# Side-chain choices in a minibinder for thiamin pyrophosphokinase 1

This site on thiamin pyrophosphokinase 1 from Strongyloididae mixes greasy side chains with polar groups and exposed loop backbone. A binder has to cover the nonpolar surface while compensating any polar group it strips of water. All structures and binding effects described here were computed; none was measured at the bench.

Target sequence: MSKSILHILPWINNSDQTVAIWLNSPVNEKNDIKLYSHIWNNAILRYCTDGSSNLVAKYQDEYNLKDPNYIVGDFDSITEYSRNYFKNKSQFIHAPNQDFTDFSKVLHQITLNSLFPNINKILALGGLSGRFDHSLASLNSILMFQKSISEEQIKTYLIDENNLITITSASETIVKITPNMDNLTGKCGYIPIMQEKTVVTTEGYKWNLENEEIFFGGLISTSNEIEKDVLLIKSNQPIILYFEIKK

Starting binder: MGYWKGASKEEALKDAKVIAKRMKEKELIAEALEEMAALDDEEEIVEKFRKYAKKLKKKGQEFGVYFIMNFALSFIDDEELKERVLEIVRER

The two are predicted to dock like this:
């Protein structure tokens, strides 16, 4: 039996224990990048992939983005401009293995960083845009990471302009809604992800379950709403927690 | 690759064990690090890596395999042996 406490807005505090990962994601509207720039600039460590380094170079002056600490990849998608732009600003880590996604490669590098013992949050920007199978691969990377790391210390989130997603690692998860929800619509859900039988008990939502199985092909919680100041989620398996971000 | 390249085996082992405390199967990982650090011969390091990589894969500890791979590569200069380490990571 294990217990985890999450704050619903993971970017508000503890920036000195936070790693930001900018995954290759299109920036479609300039106002949507404001949250990304806030998360990016307040993190103690900043990682890019090949493609996302091009995005940081493109938007750095306009959004006052800090330099990446590290750029990780096989370097086939980084432009010559971006390579020259960051050559004296960022450390390039060559990771040519084609058996791992860019997100997993960055997660591998984070575990090797000398600051890793002090990291409690990983916020991955842009892992949910584009192809749907890439979004599923990002969820799988979190599961593999959680299977490898003692989860009581590290929370990993996928964030884009509309979506905040994490996967539970404890049998009991408490989500604290305070101090405010200016960035969230209140719409949410909890979705199974494991092949093993998933049984949940929830409190604090508009629609709650008590000792009820959830699975694809049956019951899943989408279009739910935050109702109380605290959400309680008990589950015998990891599950996806979803929260909708305001535009 | 070879995150601890240039460090002494004693320094690298101390650092790697601190980081490994956060990993599931940390006792198995520490055992692998200790056994590889005790070896001078690069071929023996590769074979020790293979042994522990297989054990970690059976337990689903893929990040642990990557971690001890980087330790092994820190003490291997021979390019053919480095390639063998990378091949072992890819083996099912």
């Amino acid at each position: 039996m294990s217990k985890s406490i999450l704050h619903i807005l993971p970017w508000i505090n503890n920036s000195d224990q936070t790693v930001a990962i900018w995954l290759n994601s299109p920036v479609n509207e300039k106002n949507d990048i404001k949250l990304y720039s806030h998360i990016w600039n307040n993190a103690i460590l900043r990682y890019c992939t090949d493609g996302s380094s091009n995005l940081v170079a493109k938007y750095q002056d306009e959004y006052n983005l800090k330099d990446p600490n590290y750029i990780v990849g096989d370097f086939d998608s980084i432009t010559e401009y971006s390579r020259n732009y960051f050559k004296n600003k960022s450390q390039f880590i060559h990771a040519p293995n084609q058996d791992f996604t860019d997100f997993s490669k960055v997660l591998h590098q984070i575990t090797l960083n000398s600051l890793f013992p002090n990291i409690n949050k990983i916020l991955a920007l842009g892992g949910l845009s584009g192809r749907f199978d890439h979004s599923l691969a990002s969820l799988n990377s979190i599961l593999m990471f959680q299977k490898s790391i003692s989860e009581e210390q590290i929370k990993t989130y996928l964030i884009d302009e509309n979506n905040l997603i994490t996967i539970t690692s404890a049998s009991e998860t408490i989500v604290k809604i305070t101090p405010n929800m200016d960035n969230l619509t209140g719409k949410c859900g909890y979705i199974p992800i494991m092949q093993e039988k998933t049984v949940v008990t929830t409190e604090g939502y508009k629609w709650n379950l008590e000792n009820e199985e959830i699975f694809f092909g049956g019951l899943i919680s989408t279009s739910n709403e935050i109702e109380k100041d605290v959400l309680l989620i008990k589950s015998n398996q990891p599950i996806i927690l979803y929260f909708e971000i305001k535009k | 690759m070879g995150y601890w390249k240039g460090a002494s085996k004693e320094e690298a082992l101390k650092d790697a064990k601190v980081i490994a405390k956060r990993m599931k199967e940390k006792e198995l990982i520490a055992e692998a690090l200790e056994e590889m650090a005790a070896l001078d011969d690069e071929e023996e390091i590769v074979e020790k890596f293979r042994k522990y990589a297989k054990k970690l894969k059976k337990k689903g500890q893929e990040f642990g395999v990557y971690f001890i791979m980087n330790f092994a590569l820190s003490f291997i200069d021979d390019e053919e042996l480095k390639e063998r380490v990378l091949e072992i990571v890819r083996e099912r």

Each variant was built on and compared with the best design so far, called the template. The binder had 92 residues; below, positions up to 92 are the binder's and higher ones are the target's.

## Helix 4 and the neighboring loops

Tyr66Ser with Asn70Met was predicted to impair binding. In binder helix 4, Tyr66 had rested against target His108 and Leu112 and hydrogen-bonded to Gln109, while Asn70 touched Leu112. The variant could not be placed reliably, so lost ring packing is only a plausible explanation.

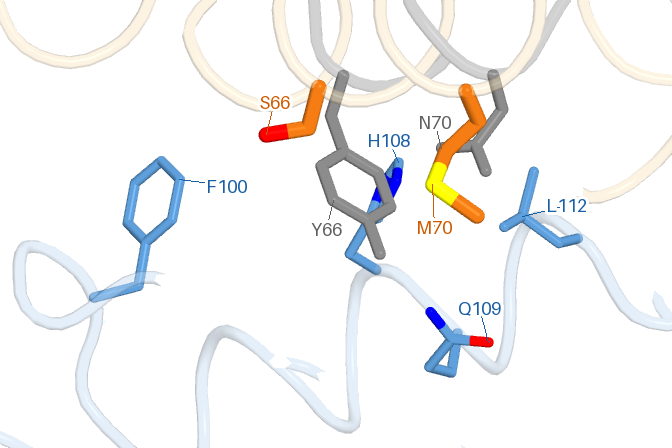
Tyr66Ser and Asn70Met, with old side chains gray, new ones orange, and target Phe100, His108, Gln109 and Leu112 blue. In every panel, a dashed line is a polar contact in that particular model; the text counts only contacts that most of the models share.

Phe63Ser with Tyr66Arg was predicted to impair binding severely. Phe63, also in helix 4, had nestled among target Leu107, His108, Met144, Phe145 and Ser148. No dependable model of the complex emerged, but a small, polar serine would probably leave that largely nonpolar pocket unfilled.

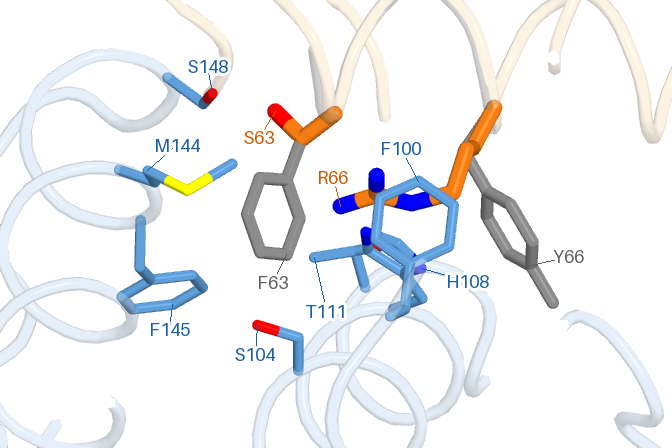
Phe63Ser and Tyr66Arg, laid onto the earlier design's pose, beside target Phe100, His108, Met144 and Phe145.

For Lys24Gln plus Glu62Arg, the prediction was impaired binding. Loop residue Lys24 had lain along target residues 147 to 149 and bonded to the backbones of Gln146 and Ser148; Glu62 in helix 4 had touched Met144. Both changes altered charge, but the new geometry was too uncertain to show which mattered.

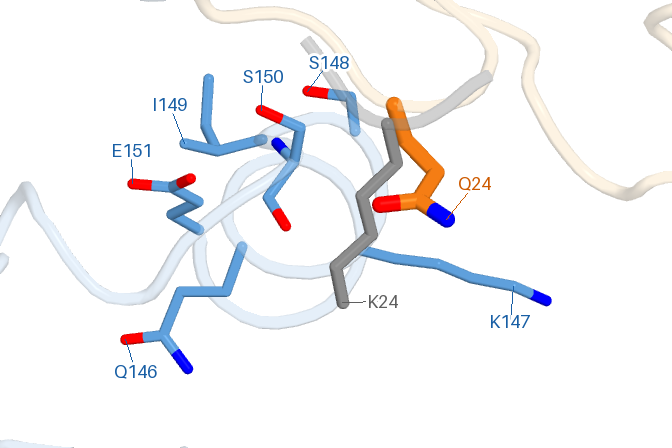
Lys24Gln beside target residues Gln146 through Glu151.

Combining Tyr3Leu and Phe63Glu was predicted to impair binding sharply. Tyr3, in the N-terminal loop, had touched target Leu112 and hydrogen-bonded to the backbones of Leu112 and Ser114. Burying a carboxylate in place of Phe63 would likely be costly, though there was again no trustworthy arrangement to inspect.

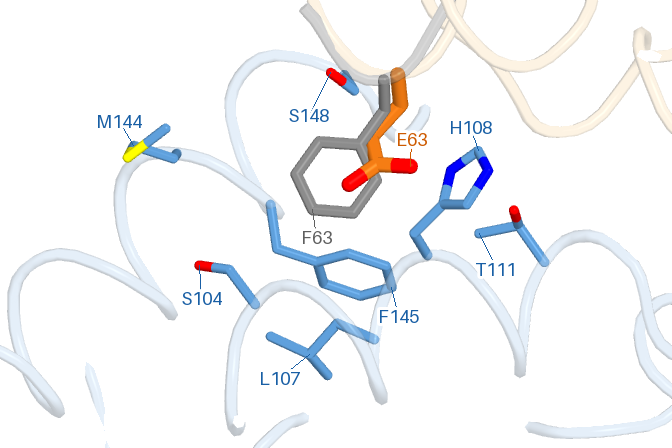
Phe63Glu among target Leu107, His108, Met144 and Phe145.

## The surface around target Thr111 and Ser148

Met23Phe alone was predicted to improve binding greatly, and this variant became the template. In the loop after helix 1, methionine had contacted only target Ile149. Phenylalanine kept that contact and reached Thr111 and Ser148, while binder Ile19 gained a contact with Pro117. The broad, rigid ring apparently bridged a target helix and loop that methionine had not spanned.

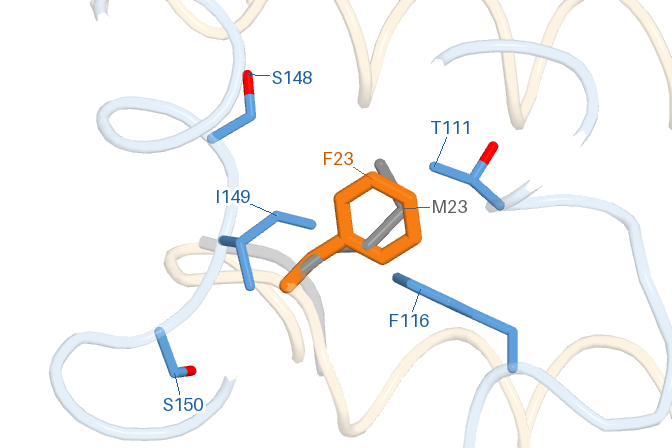
Met23Phe with target Thr111, Ser148 and Ile149.

Gln61Glu with Asn70Val was predicted to impair binding strongly. Loop residue 61 traded a hydrogen bond to the target Lys147 backbone for one to Ser148, and valine kept position 70 against Leu112. Glutamate lacks glutamine's side-chain donor, and valine is a mediocre helix former, so either could have contributed.

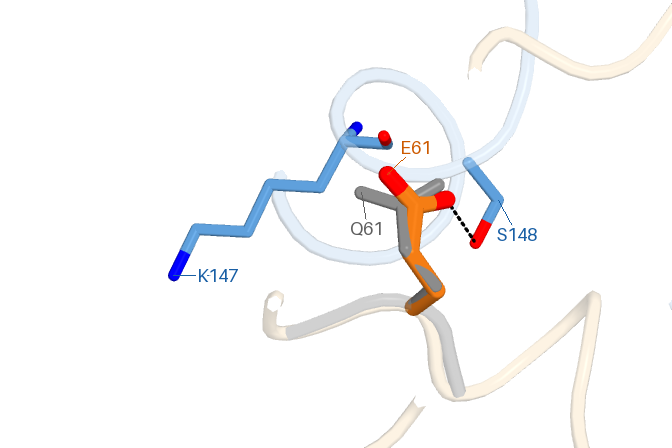
Gln61Glu next to target Lys147 and Ser148.

Pairing Phe23Ile with Tyr66Phe brought a large predicted impairment. Isoleucine lost target Thr111 and Ile149 and only grazed Ser148 and Ser150, suggesting that hydrophobicity could not replace reach. Phe66 lay against His108 and Leu112 but had no hydroxyl for Gln109. Binder Phe63 also lost its Met144 contact and its backbone bond to Ser148.

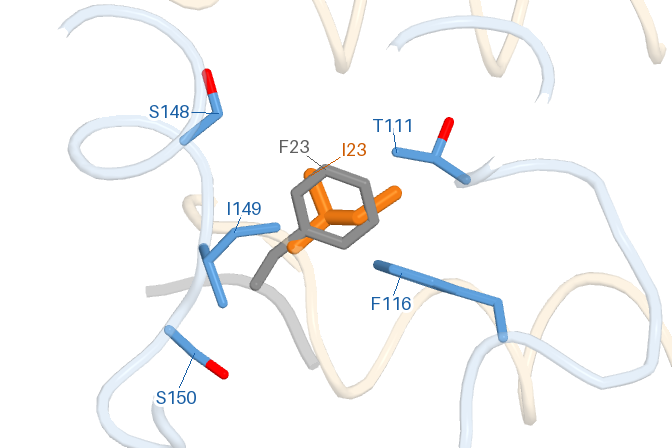
Phe23Ile with target Thr111, Ser148, Ile149 and Ser150.

Tyr3His with Tyr66Leu was predicted to improve binding, and both changes entered the template. Histidine preserved tyrosine's contacts with target Leu112. Leu66 gave up the Gln109 hydrogen bond but kept His108 and reached Phe100, while binder Asn70 gained a bond to His108. Nonpolar packing may have outweighed the lost bond, although neither change was tested alone.

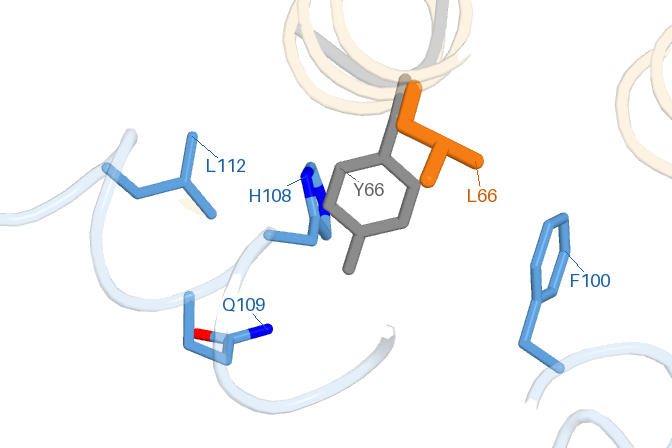
Tyr66Leu facing target Phe100, His108, Gln109 and Leu112.

On its own, Phe23Leu was predicted to impair binding heavily. Leucine fell short of target Thr111 and merely brushed residues 148 to 150, and the hydrogen bonds of binder Gln61 and Glu62 shifted or disappeared. Alongside the methionine and isoleucine results, this pointed to a need for the ring's size and shape.

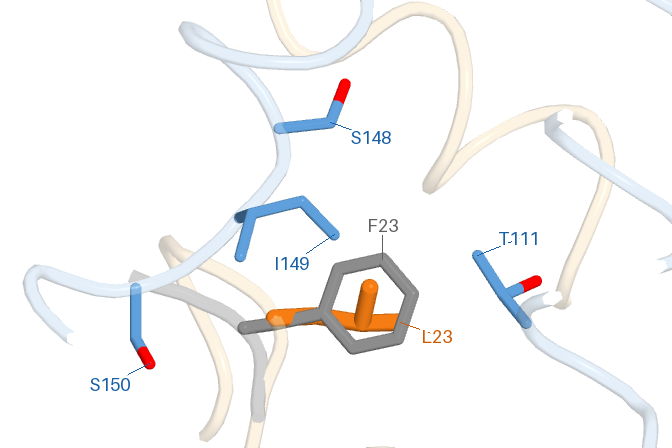
Phe23Leu near target Thr111, Ser148, Ile149 and Ser150.

## The target's loop backbone and the adjoining helices

Lys24Leu plus Phe67Gln was predicted to impair binding. Position 24 kept its main-chain bond to target Ser148. In helix 4, Gln67 exchanged the ring's packing against Leu112 for a hydrogen bond to Thr111, and binder Asn70 lost Leu112 too. Uncovering that leucine may have cost more than the new bond returned.

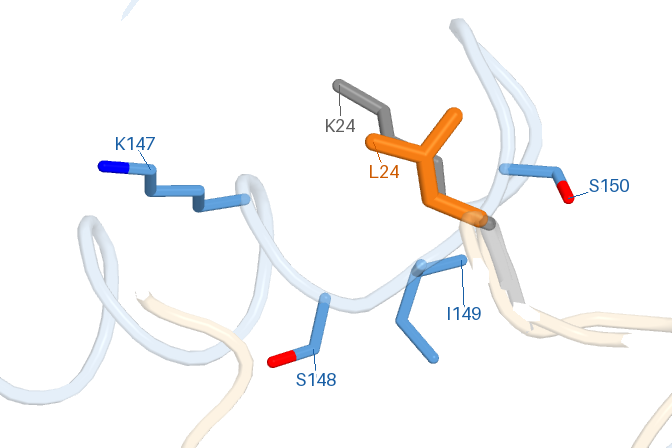
Lys24Leu alongside target Lys147 through Ser150.

With Arg22Lys and Asn70Tyr, binding was predicted to be greatly impaired. Arg22 in helix 1 had hydrogen-bonded to the backbones of target Phe116, Pro117 and Ile119; lysine lost the Phe116 bond. Tyr70 still touched Leu112 but no longer bonded to His108. Arginine's broad guanidinium probably served the loop's carbonyls better, though the two effects could not be separated.

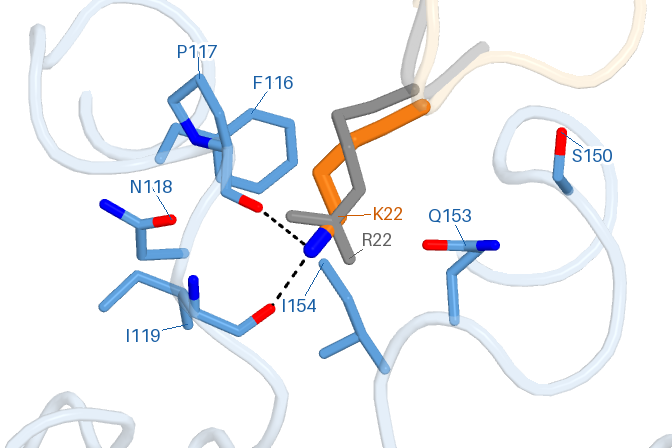
Arg22Lys with target Phe116, Pro117, Ile119 and Ile154.

His3Trp with Lys24Glu left predicted binding essentially unchanged, so the template stayed. Tryptophan maintained the contacts with target Leu112, and glutamate retained the main-chain bond to Ser148. That bond needs no particular side chain, which may explain why a charge reversal was tolerated.

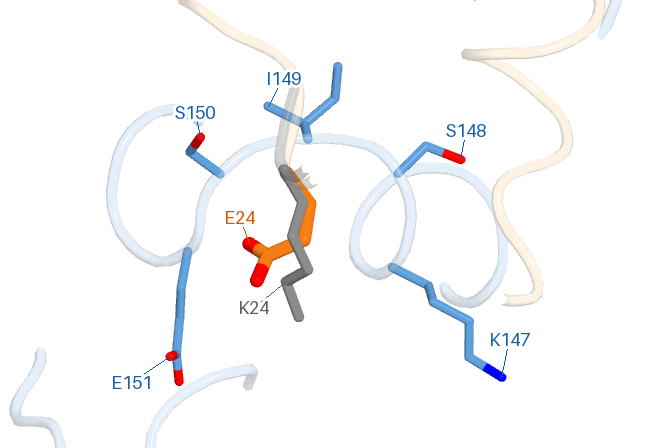
Lys24Glu alongside target Lys147 through Glu151.

Lys24Trp with Phe63Ile was predicted to impair binding severely. Tryptophan added contacts along target residues 146 to 150, but Ile63 retained only Ser148, losing Ser104, Leu107, His108, Met144 and Phe145. Extra contact along the loop seemingly could not make up for a vacated pocket.

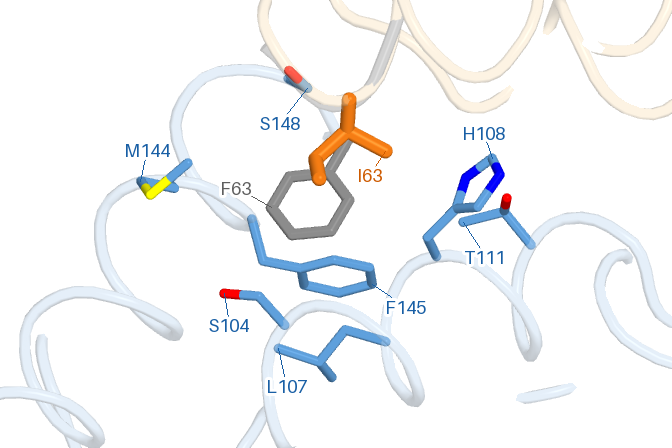
Phe63Ile with target Leu107, His108, Met144, Phe145 and Ser148.

Together, His3Tyr and Lys59Ser were predicted to impair binding. Tyrosine engaged target Leu112 just as histidine had, and position 59 in helix 3 had no lasting target contact before or after. The contacts did not explain this result.

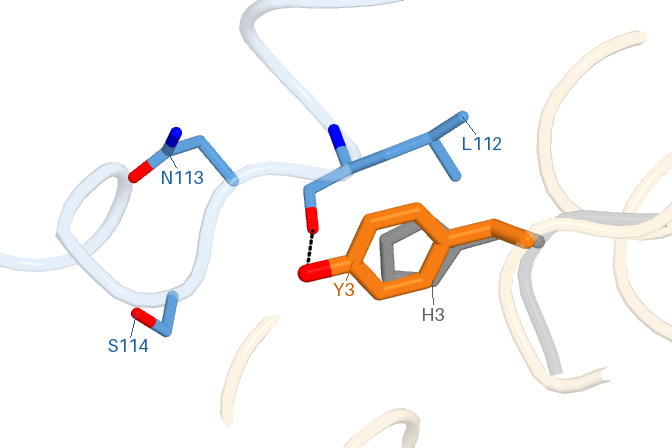
His3Tyr beside target Leu112, Asn113 and Ser114.

## Helix 1 and the target loop around Phe116

Arg22Glu with Gly60Gln was predicted to impair binding drastically. The binder docked differently: Glu22 formed a salt bridge with target Lys147, and loop residue 60, formerly skimming Lys147 and Ser148, met Asn97. A carboxylate cannot donate hydrogen bonds to backbone carbonyls, which plausibly undid the original arrangement.

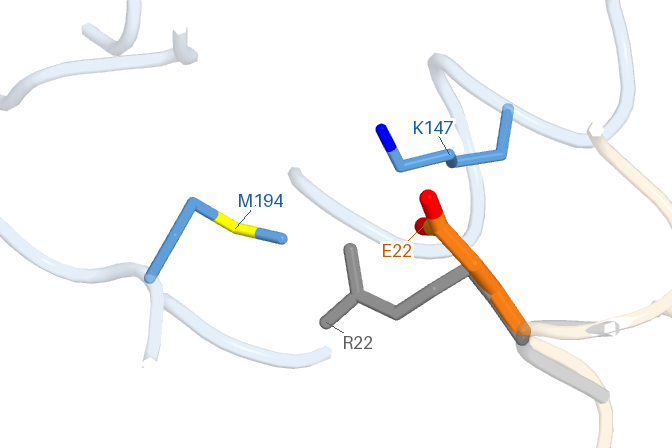
Arg22Glu near target Lys147 and Met194, with the old binder laid onto the new pose.

The prediction for Arg22Met with Phe67Trp was impaired binding. Methionine still lay against target Phe116 and Pro117 but made none of arginine's side-chain hydrogen bonds. Trp67 kept Leu112 and added packing and a backbone hydrogen bond at Thr111, perhaps cushioning that loss.

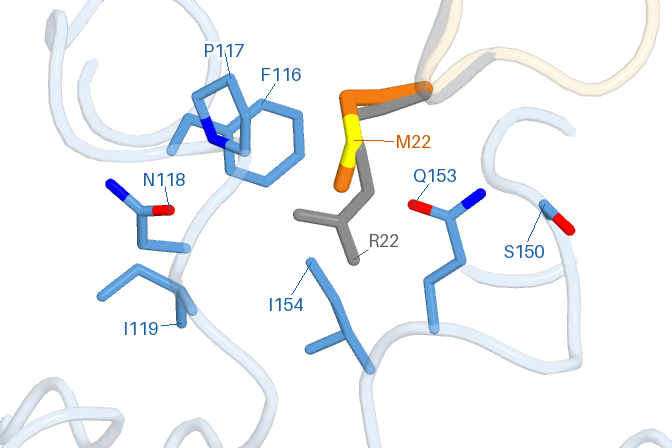
Arg22Met with target Phe116, Pro117, Ile119 and Gln153.

Ile19Leu with Arg90Ser was predicted to improve binding, and both changes were kept. In helix 1, isoleucine had touched only target Phe116, whereas leucine also reached Leu112 and Pro117. Binder Phe67 picked up Thr111. In helix 5, Ser90 replaced a salt bridge to Asp99 with a hydrogen bond. Leucine branches farther from the backbone and may have fitted the nonpolar patch better, but the gain belonged to the pair.

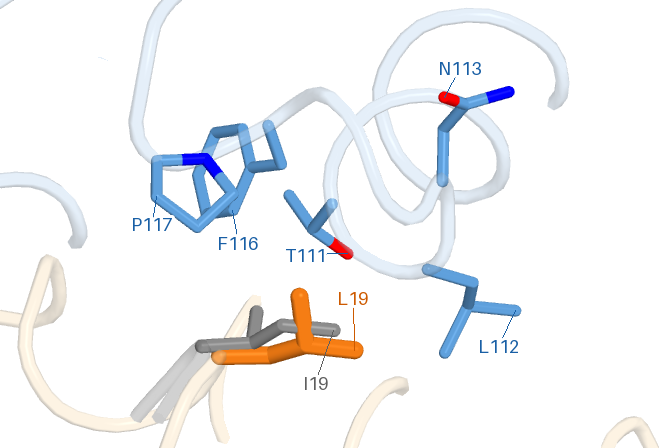
Ile19Leu facing target Leu112, Phe116 and Pro117.

## The interface as a whole

The best design carried Tyr3His, Ile19Leu, Met23Phe, Tyr66Leu and Arg90Ser, and was predicted to bind far better than the starting binder.

Its sequence: MGHWKGASKEEALKDAKVLAKRFKEKELIAEALEEMAALDDEEEIVEKFRKYAKKLKKKGQEFGVLFIMNFALSFIDDEELKERVLEIVSER

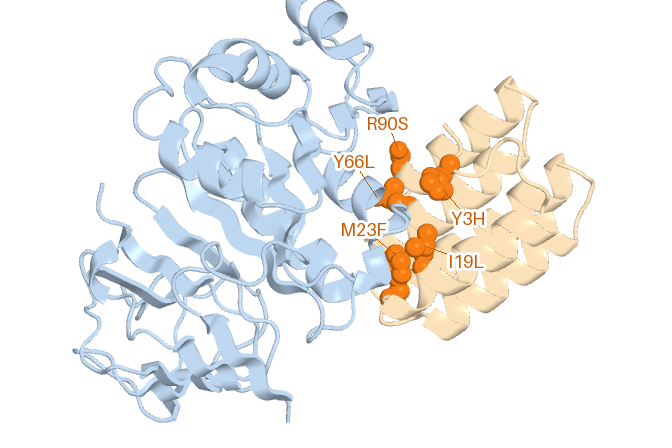
The final complex, with the target pale blue, the binder pale orange and side chains that differ from the start as orange spheres.

The predictions favored Phe23 spanning target Thr111 and Ile149, Phe63 filling the pocket by Met144 and Phe145, and Arg22 donating hydrogen bonds to the backbone around Phe116. Only the preference at position 23 rested on single changes. Around these anchors, the better-ranked combinations had leucines at 19 and 66, Phe67 over target Leu112, and neutral amides at 61 and 70. Positions 3 and 24 appeared more accommodating, and position 90 could do without its salt bridge.

The predictions argued against aliphatic substitutes for the rings at 23 and 63, polar residues at 63 or 67, and replacing Arg22, even with lysine.